# Editing a nanobody against a Roadblock/LAMTOR2 domain protein

The target is a Roadblock/LAMTOR2 domain-containing protein from Gemmatimonadetes.

Target sequence: MRTGAFEDLLNQVMRFPGVRGALVVAIRDGLVVDGRVHVGVHGEAVAALAASLYRRACRATGAKRGQGRTLELDAEEGRILIAGKDDLALMAVLERRANAGQARLAVRRAAQKLGKTGRE

Starting nanobody, numbered sequentially rather than by an antibody scheme: QVQLQESGGGLVQAGGSLRLSCAASGRTDSIYSMAWFRQTPGKEREFVAAISWRGGRTLYADSVKGRLTISRGNAKNTVSLQMNVLKPDDTAVYYCAANALSGGNFSRYWGQGTQVTVSS

Co-folded model of the target and the binder:
């Protein structure tokens, strides 16, 4: 079964080498709307973390609703990229050796399309 | 391992109402959330609404807020989409989706779709 705005966005992110998972989550409460993960990725925990961190970062920096932000978390075992738009965030889980530059661009571009549901 | 069957679609005049239903069968124990998406010819599938399986928390696309309501159905393993004040722009095939999270693994299941046509 294919297609849809989230399916295409997730596929675009998952295509990059080293990407272990991609999820679309509701920023307010971490509700998983769509996603793909490889075995071993804790999608529920990662979704909750992504939503929480995104909300905190936006509050701390004074970000307005509707203005996209991108966050990166570097850890010993990998990297998490989080990009939000309106009520949704797209996140990617990368293994440590992944080329974050290309994935970062892909995640940012995909997140800009999250709010296209008949607005603007 | 999860089968979804939509029902309740049909033809309705603008301003009218429809209630869609989606029944999940098979291995439903790991379903975390369910969602409705819709697709018009020539366009990508778009998110409509989602609901958490246990908590009843919901998320709506801005284009449908106030008009469409997702809820758990009366029958076990069902969700409903109450559609009020329908507009011609709501014409689409509506797909039910189930998100399952088990041991950190994410799986997405789709129904076959049900046609909703709103005439002016």

Every structure and binding effect described here is predicted by computation, not measured.

## Y32P and R57G

In the starting design, our first reference, binder Y32 in CDR1 rests against target V32 and E44, and binder R57 in CDR2 forms a salt bridge with target D29. With proline and glycine in their places, predicted binding is weaker. The mutant has no reliable pose; losing either the ring or the charge pair could be responsible.

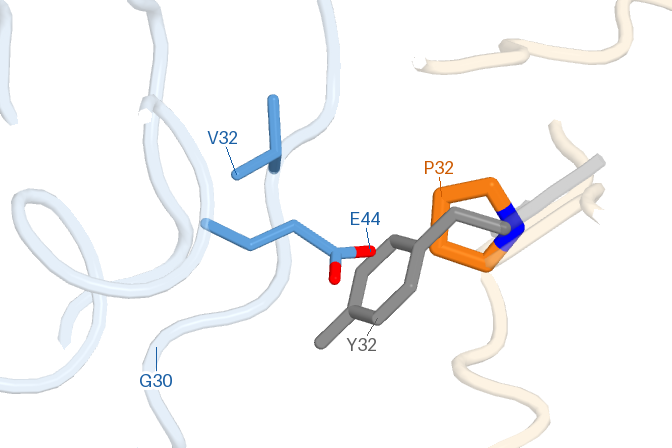
Y32P beside target G30, V32 and E44, with the old side chain gray, the new one orange and target residues blue. Here and below, any dashes link polar atoms that lie close in one sampled model; the discussion ignores those that don't recur across predictions.

## L59W

Binder L59 in CDR2, which contacts target A26, becomes tryptophan. The calculation disfavors this mutant and cannot place it with confidence. The indole may be too large for the space beside A26.

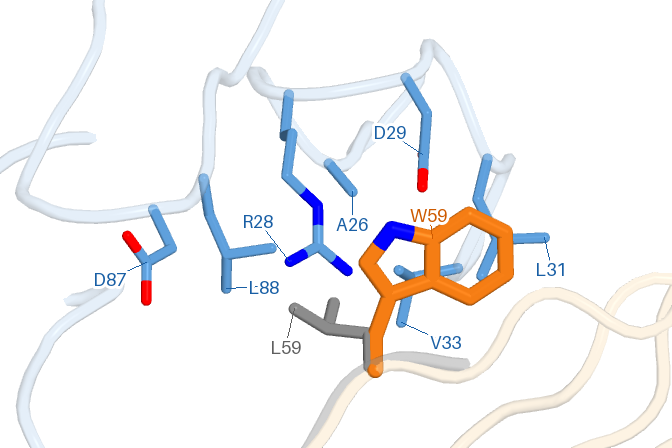
L59W laid onto the reference pose, near target A26, L31, D87 and L88.

## S33G and S52L

Binder S33 in CDR1 hydrogen-bonds to the backbone of target V32, while S52 in CDR2 grazes target L31. Changing them to glycine and leucine weakens predicted binding. No dependable pose emerges, so the lost hydroxyl and the added bulk both remain possible causes.

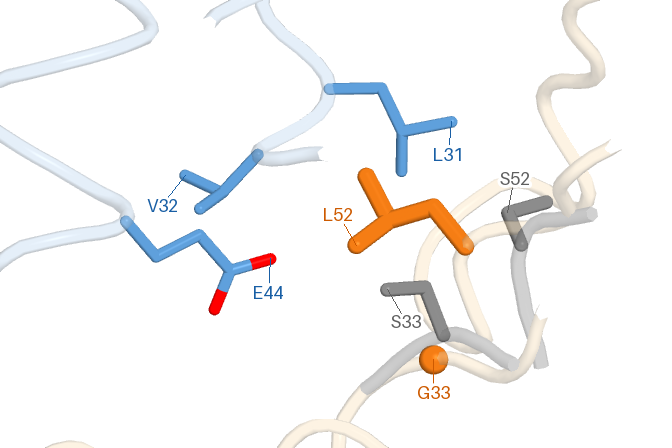
S33G and S52L with target L31, V32 and E44.

## S52F and G104L

Binder S52, at the edge of target L31, becomes phenylalanine, and G104 in CDR3, which brushes target V37, V41 and H42, becomes leucine. The pair is disfavored by the calculation, and its placement is uncertain. Both edits enlarge small residues, so crowding is plausible.

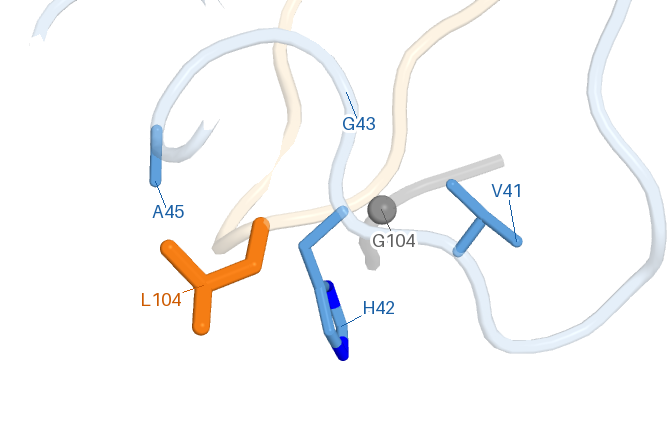
G104L with target V41, H42, G43 and A45.

## G104F and N105T

Here binder G104 becomes phenylalanine, and its neighbor N105, lightly touching target V39 and G40, becomes threonine. Predicted binding is essentially unchanged, and the reference stays. F104 lies against target H42 and makes a backbone-to-backbone hydrogen bond with V41, which T105 just reaches. Binder D62 loses its salt bridge to target R119, perhaps offsetting these gains.

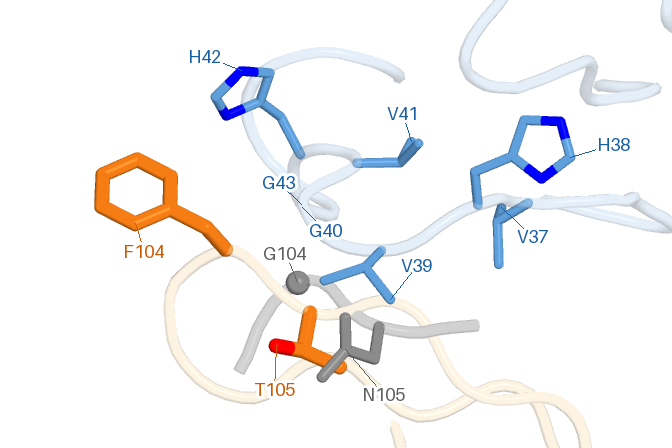
G104F and N105T along target V37 through G43.

## S33T

Threonine adds a methyl group to binder S33, which bonds to the backbone of target V32. The calculation favors this mutant, and it becomes the reference. T33 keeps the same hydrogen bond, so the contacts do not explain the gain.

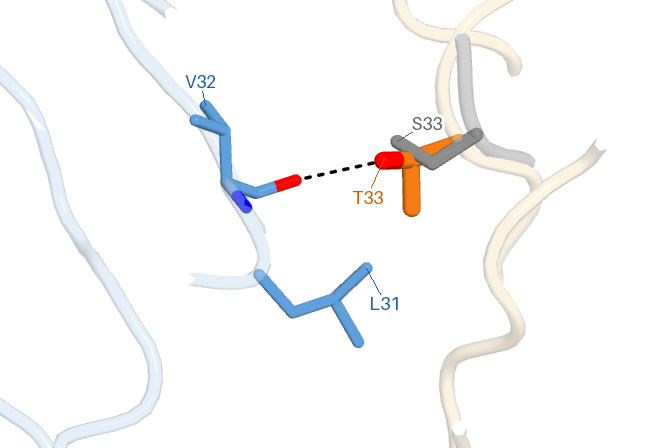
S33T beside target L31 and V32.

## T33I and F106W

Isoleucine replaces binder T33, the hydrogen-bond partner of target V32. Tryptophan replaces F106 in CDR3, which in the starting design lies on target G35, R36 and V37. Predicted binding is much weaker, with no trustworthy pose. Either larger side chain might overfill its site.

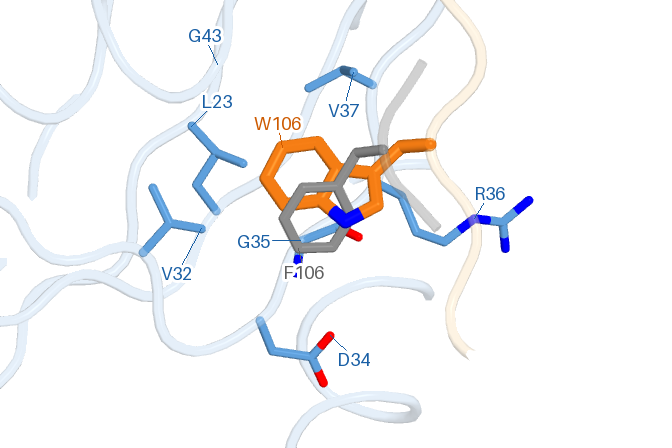
F106W among target L23, V32, G35, R36 and V37.

## Y32W and R54V

Binder Y32, against target V32 and E44, becomes tryptophan, and R54 in CDR2, which has no consistent target contact, becomes valine. The mutant is disfavored by the calculation. W32 retains V32 but meets G43 instead of E44, and binder T58 loses a backbone hydrogen bond to target R28. This suggests a shift in how the loops sit, which either edit could cause.

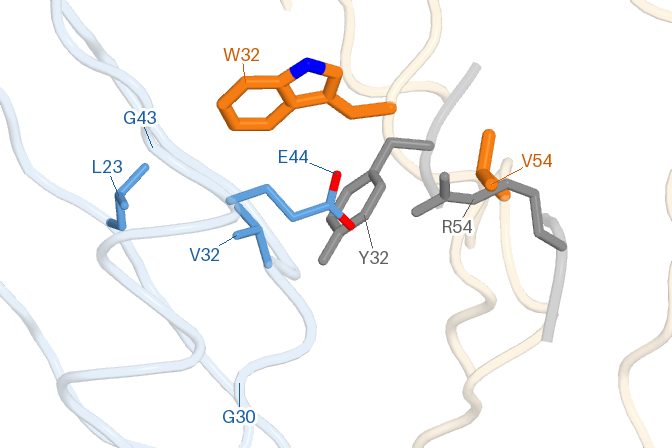
Y32W and R54V with target G30, V32, G43 and E44.

## T33A and S107D

Alanine removes the hydroxyl of binder T33, a residue bonded to the backbone of target V32. Aspartate replaces S107 in CDR3, which makes no lasting contact. Predicted binding is stronger, and both edits enter the reference.

A33 only skims target L31 and V32, and D107 still has no stable partner. However, binder Y32 gains contact with target L31 and a hydrogen bond to the V32 backbone, while binder E46 reaches target T117. A smaller residue at 33 may let Y32 take over the bond, although a contribution from D107 cannot be excluded.

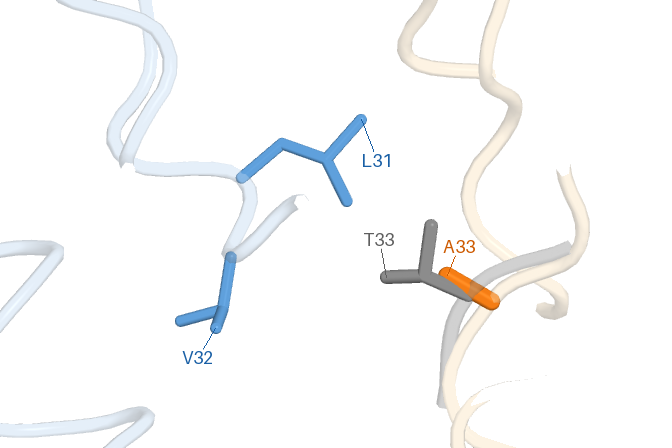
T33A beside target L31 and V32.

## F106Y and D107S

Binder F106, now nestled among target L23, V32, G43 and E44, gains a hydroxyl, while the unengaged D107 reverts to serine. The calculation strongly disfavors the mutant and finds no convincing pose. Burying a hydroxyl near nonpolar side chains could be costly, but the reversion may also matter.

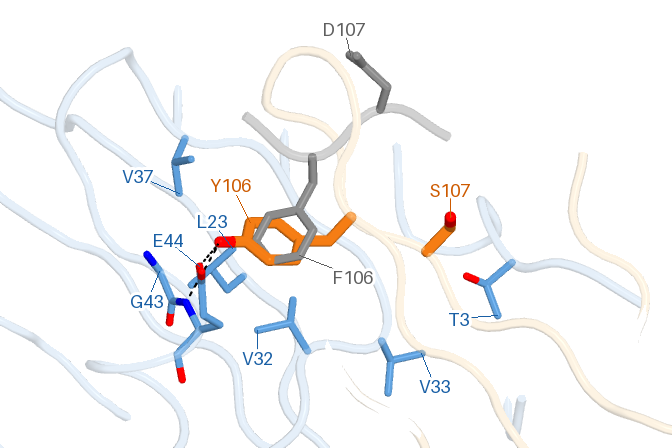
F106Y and D107S with target L23, V32, G43 and E44.

## R108P

Binder R108 in CDR3 hydrogen-bonds to the backbone of target V33 and lies against D34, forming a salt bridge. With proline here, predicted binding is far weaker and the pose is unresolved. Proline can supply neither polar interaction and may also distort the loop.

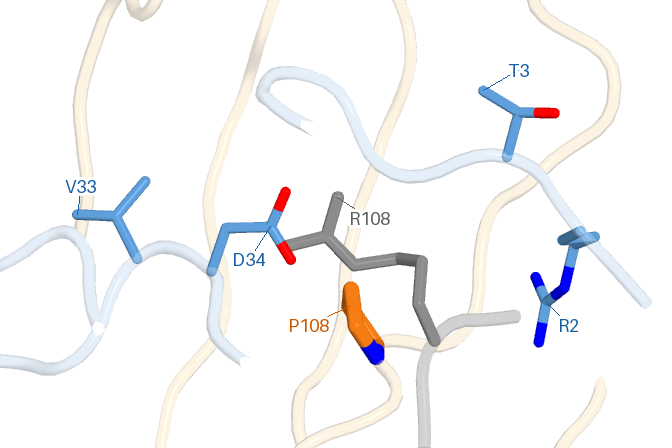
R108P near target R2, T3, V33 and D34.

## R108Q

The same binder arginine, partner of target V33 and D34, becomes glutamine. This too is strongly disfavored by the calculation, without a reliable pose. Glutamine is flexible and can donate hydrogen bonds, so the result suggests that arginine's charge, reach or both are needed.

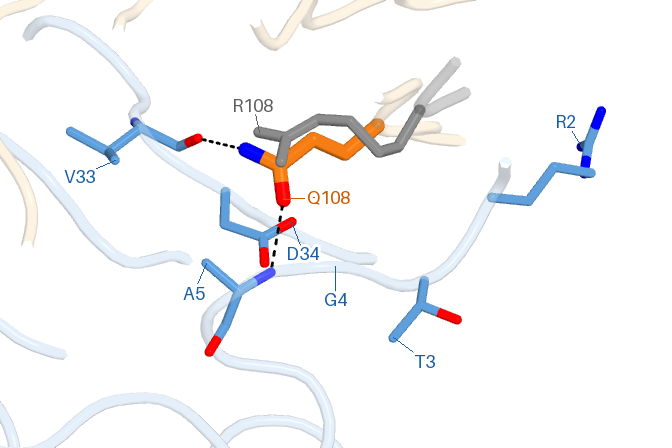
R108Q near target T3, G4, V33 and D34.

## R57M and F106Q

Binder R57, which now touches target D29 and L31 and bonds to the D29 backbone, becomes methionine. Binder F106, beside target L23 and V32, becomes glutamine. Predicted binding weakens greatly, and the complex cannot be modelled confidently. One edit removes a charged hydrogen-bond donor and the other a nonpolar ring; this mutant cannot separate their effects.

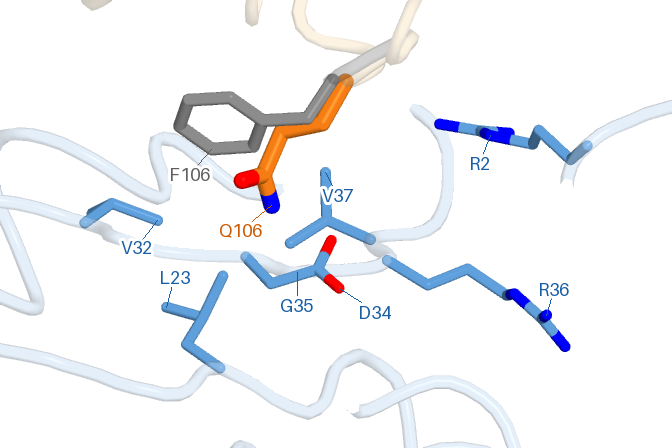
F106Q laid onto the reference pose, near target L23, V32, G35 and V37.

## N99L

Binder N99 in CDR3 hydrogen-bonds to the backbone of target V33. Leucine is similar in size but nonpolar. The calculation strongly favors the exchange, making this mutant the reference. L99 presses against target V32 and D34. An amide must shed water to bond within an interface, so hydrophobic contact beside V32 is probably worth more than the bond it replaces.

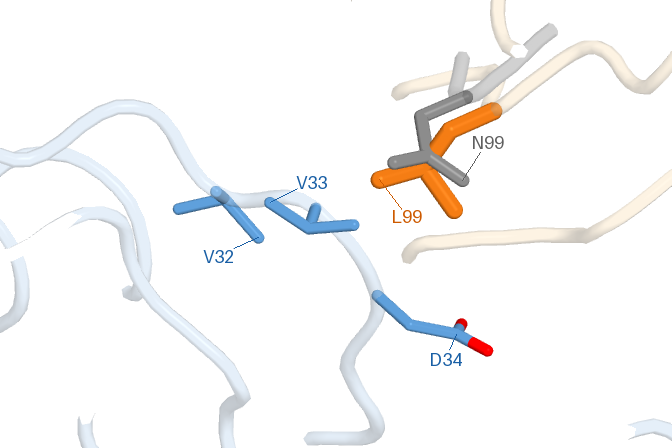
N99L against target V32, V33 and D34.

## S52D and L59V

In CDR2, binder S52, scarcely touching target L31, becomes aspartate, and L59, now against target A26 and L88, becomes valine. Predicted binding is stronger, and both edits are carried forward.

D52 makes fuller contact with L31, and V59 keeps both partners. In the framework, binder F47 gains contact with target L88, and binder D62 with target D86. The shorter valine may let this face settle closer, consistent with the tryptophan result, but neither edit is tested alone.

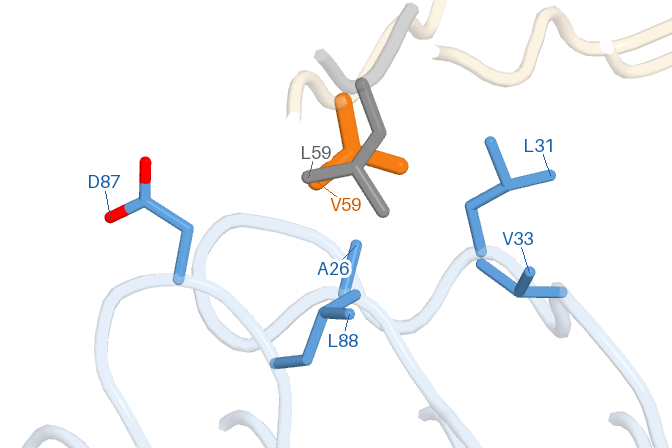
L59V with target A26, L31, V33, D87 and L88.

## F106Q

Binder F106, seated on target L23, V32 and G35, becomes glutamine with no accompanying edit. Predicted binding is much weaker, and no credible pose remains. This nonpolar patch appears to need the phenyl ring. The edit could also account for the earlier result with R57M, leaving methionine's effect unknown.

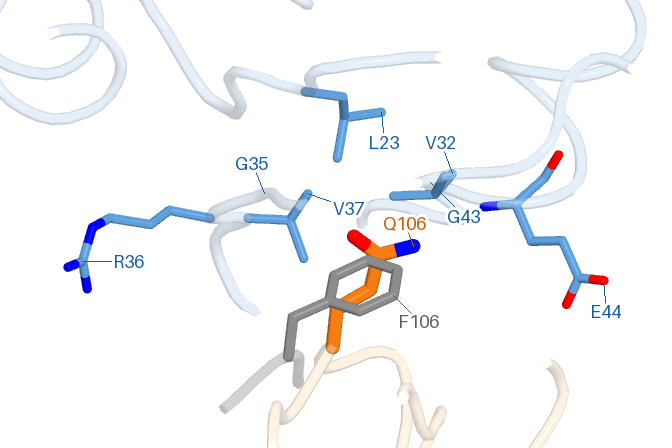
F106Q among target L23, V32, G35 and V37.

## Y32R and R57S

Binder Y32, which contacts target L31, V32 and E44 and bonds to the V32 backbone, becomes arginine. Binder R57, lying on target D29 and L31, becomes serine. The calculation shows no clear preference, so the reference stands.

R32 and binder R54 both form salt bridges with target E44, S57 hydrogen-bonds to target D29, and binder V59 reaches target D87. These gains may be balanced by lost packing and by binder D52 now lying near the like-charged D29.

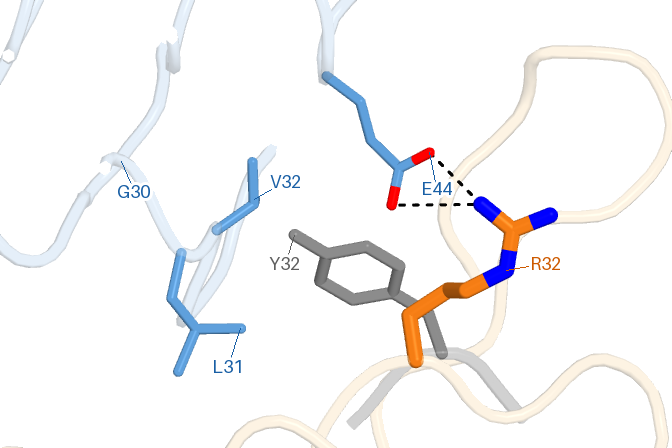
Y32R with target G30, L31, V32 and E44.

## The final design and what the target wants

The best design carries S33A, S52D, L59V, N99L and S107D, and its predicted binding is much stronger than that of the start.

Final sequence: QVQLQESGGGLVQAGGSLRLSCAASGRTDSIYAMAWFRQTPGKEREFVAAIDWRGGRTVYADSVKGRLTISRGNAKNTVSLQMNVLKPDDTAVYYCAALALSGGNFDRYWGQGTQVTVSS

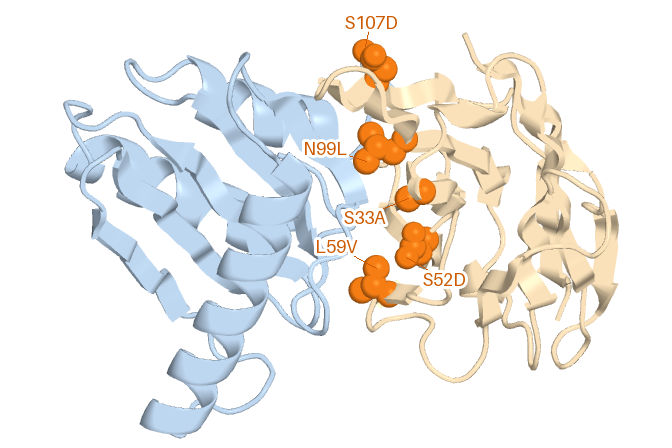
The whole final complex, with the target pale blue, the binder pale orange and side chains that differ from the start as orange spheres.

The predictions favor a binder that covers the target stretch from D29 to G35 with nonpolar contacts and a few well-placed polar ones. The clearest preferences lie in CDR3: leucine at 99 against target V32 and D34, phenylalanine at 106 on target L23, V32 and G35, and arginine at 108 to engage the V33 backbone and the charge of D34. Framework residues, never edited, extend the modelled interface: binder F37 and F47 meet target F6, and binder K65 pairs with target D87.

Paired edits give more tentative support to alanine at binder position 33, aspartate at 52 and 107, and compact valine at 59. Binder Y32 and R57 bond to the target backbone, although arginine and serine together serve about as well.

The predictions argue against glutamine at 106, glutamine or proline at 108, and tryptophan at 59. Bulky hydrophobic residues at 33 or 52, proline or tryptophan at 32, and tyrosine or tryptophan at 106 also appear only in disfavored mutants, though always alongside a second edit.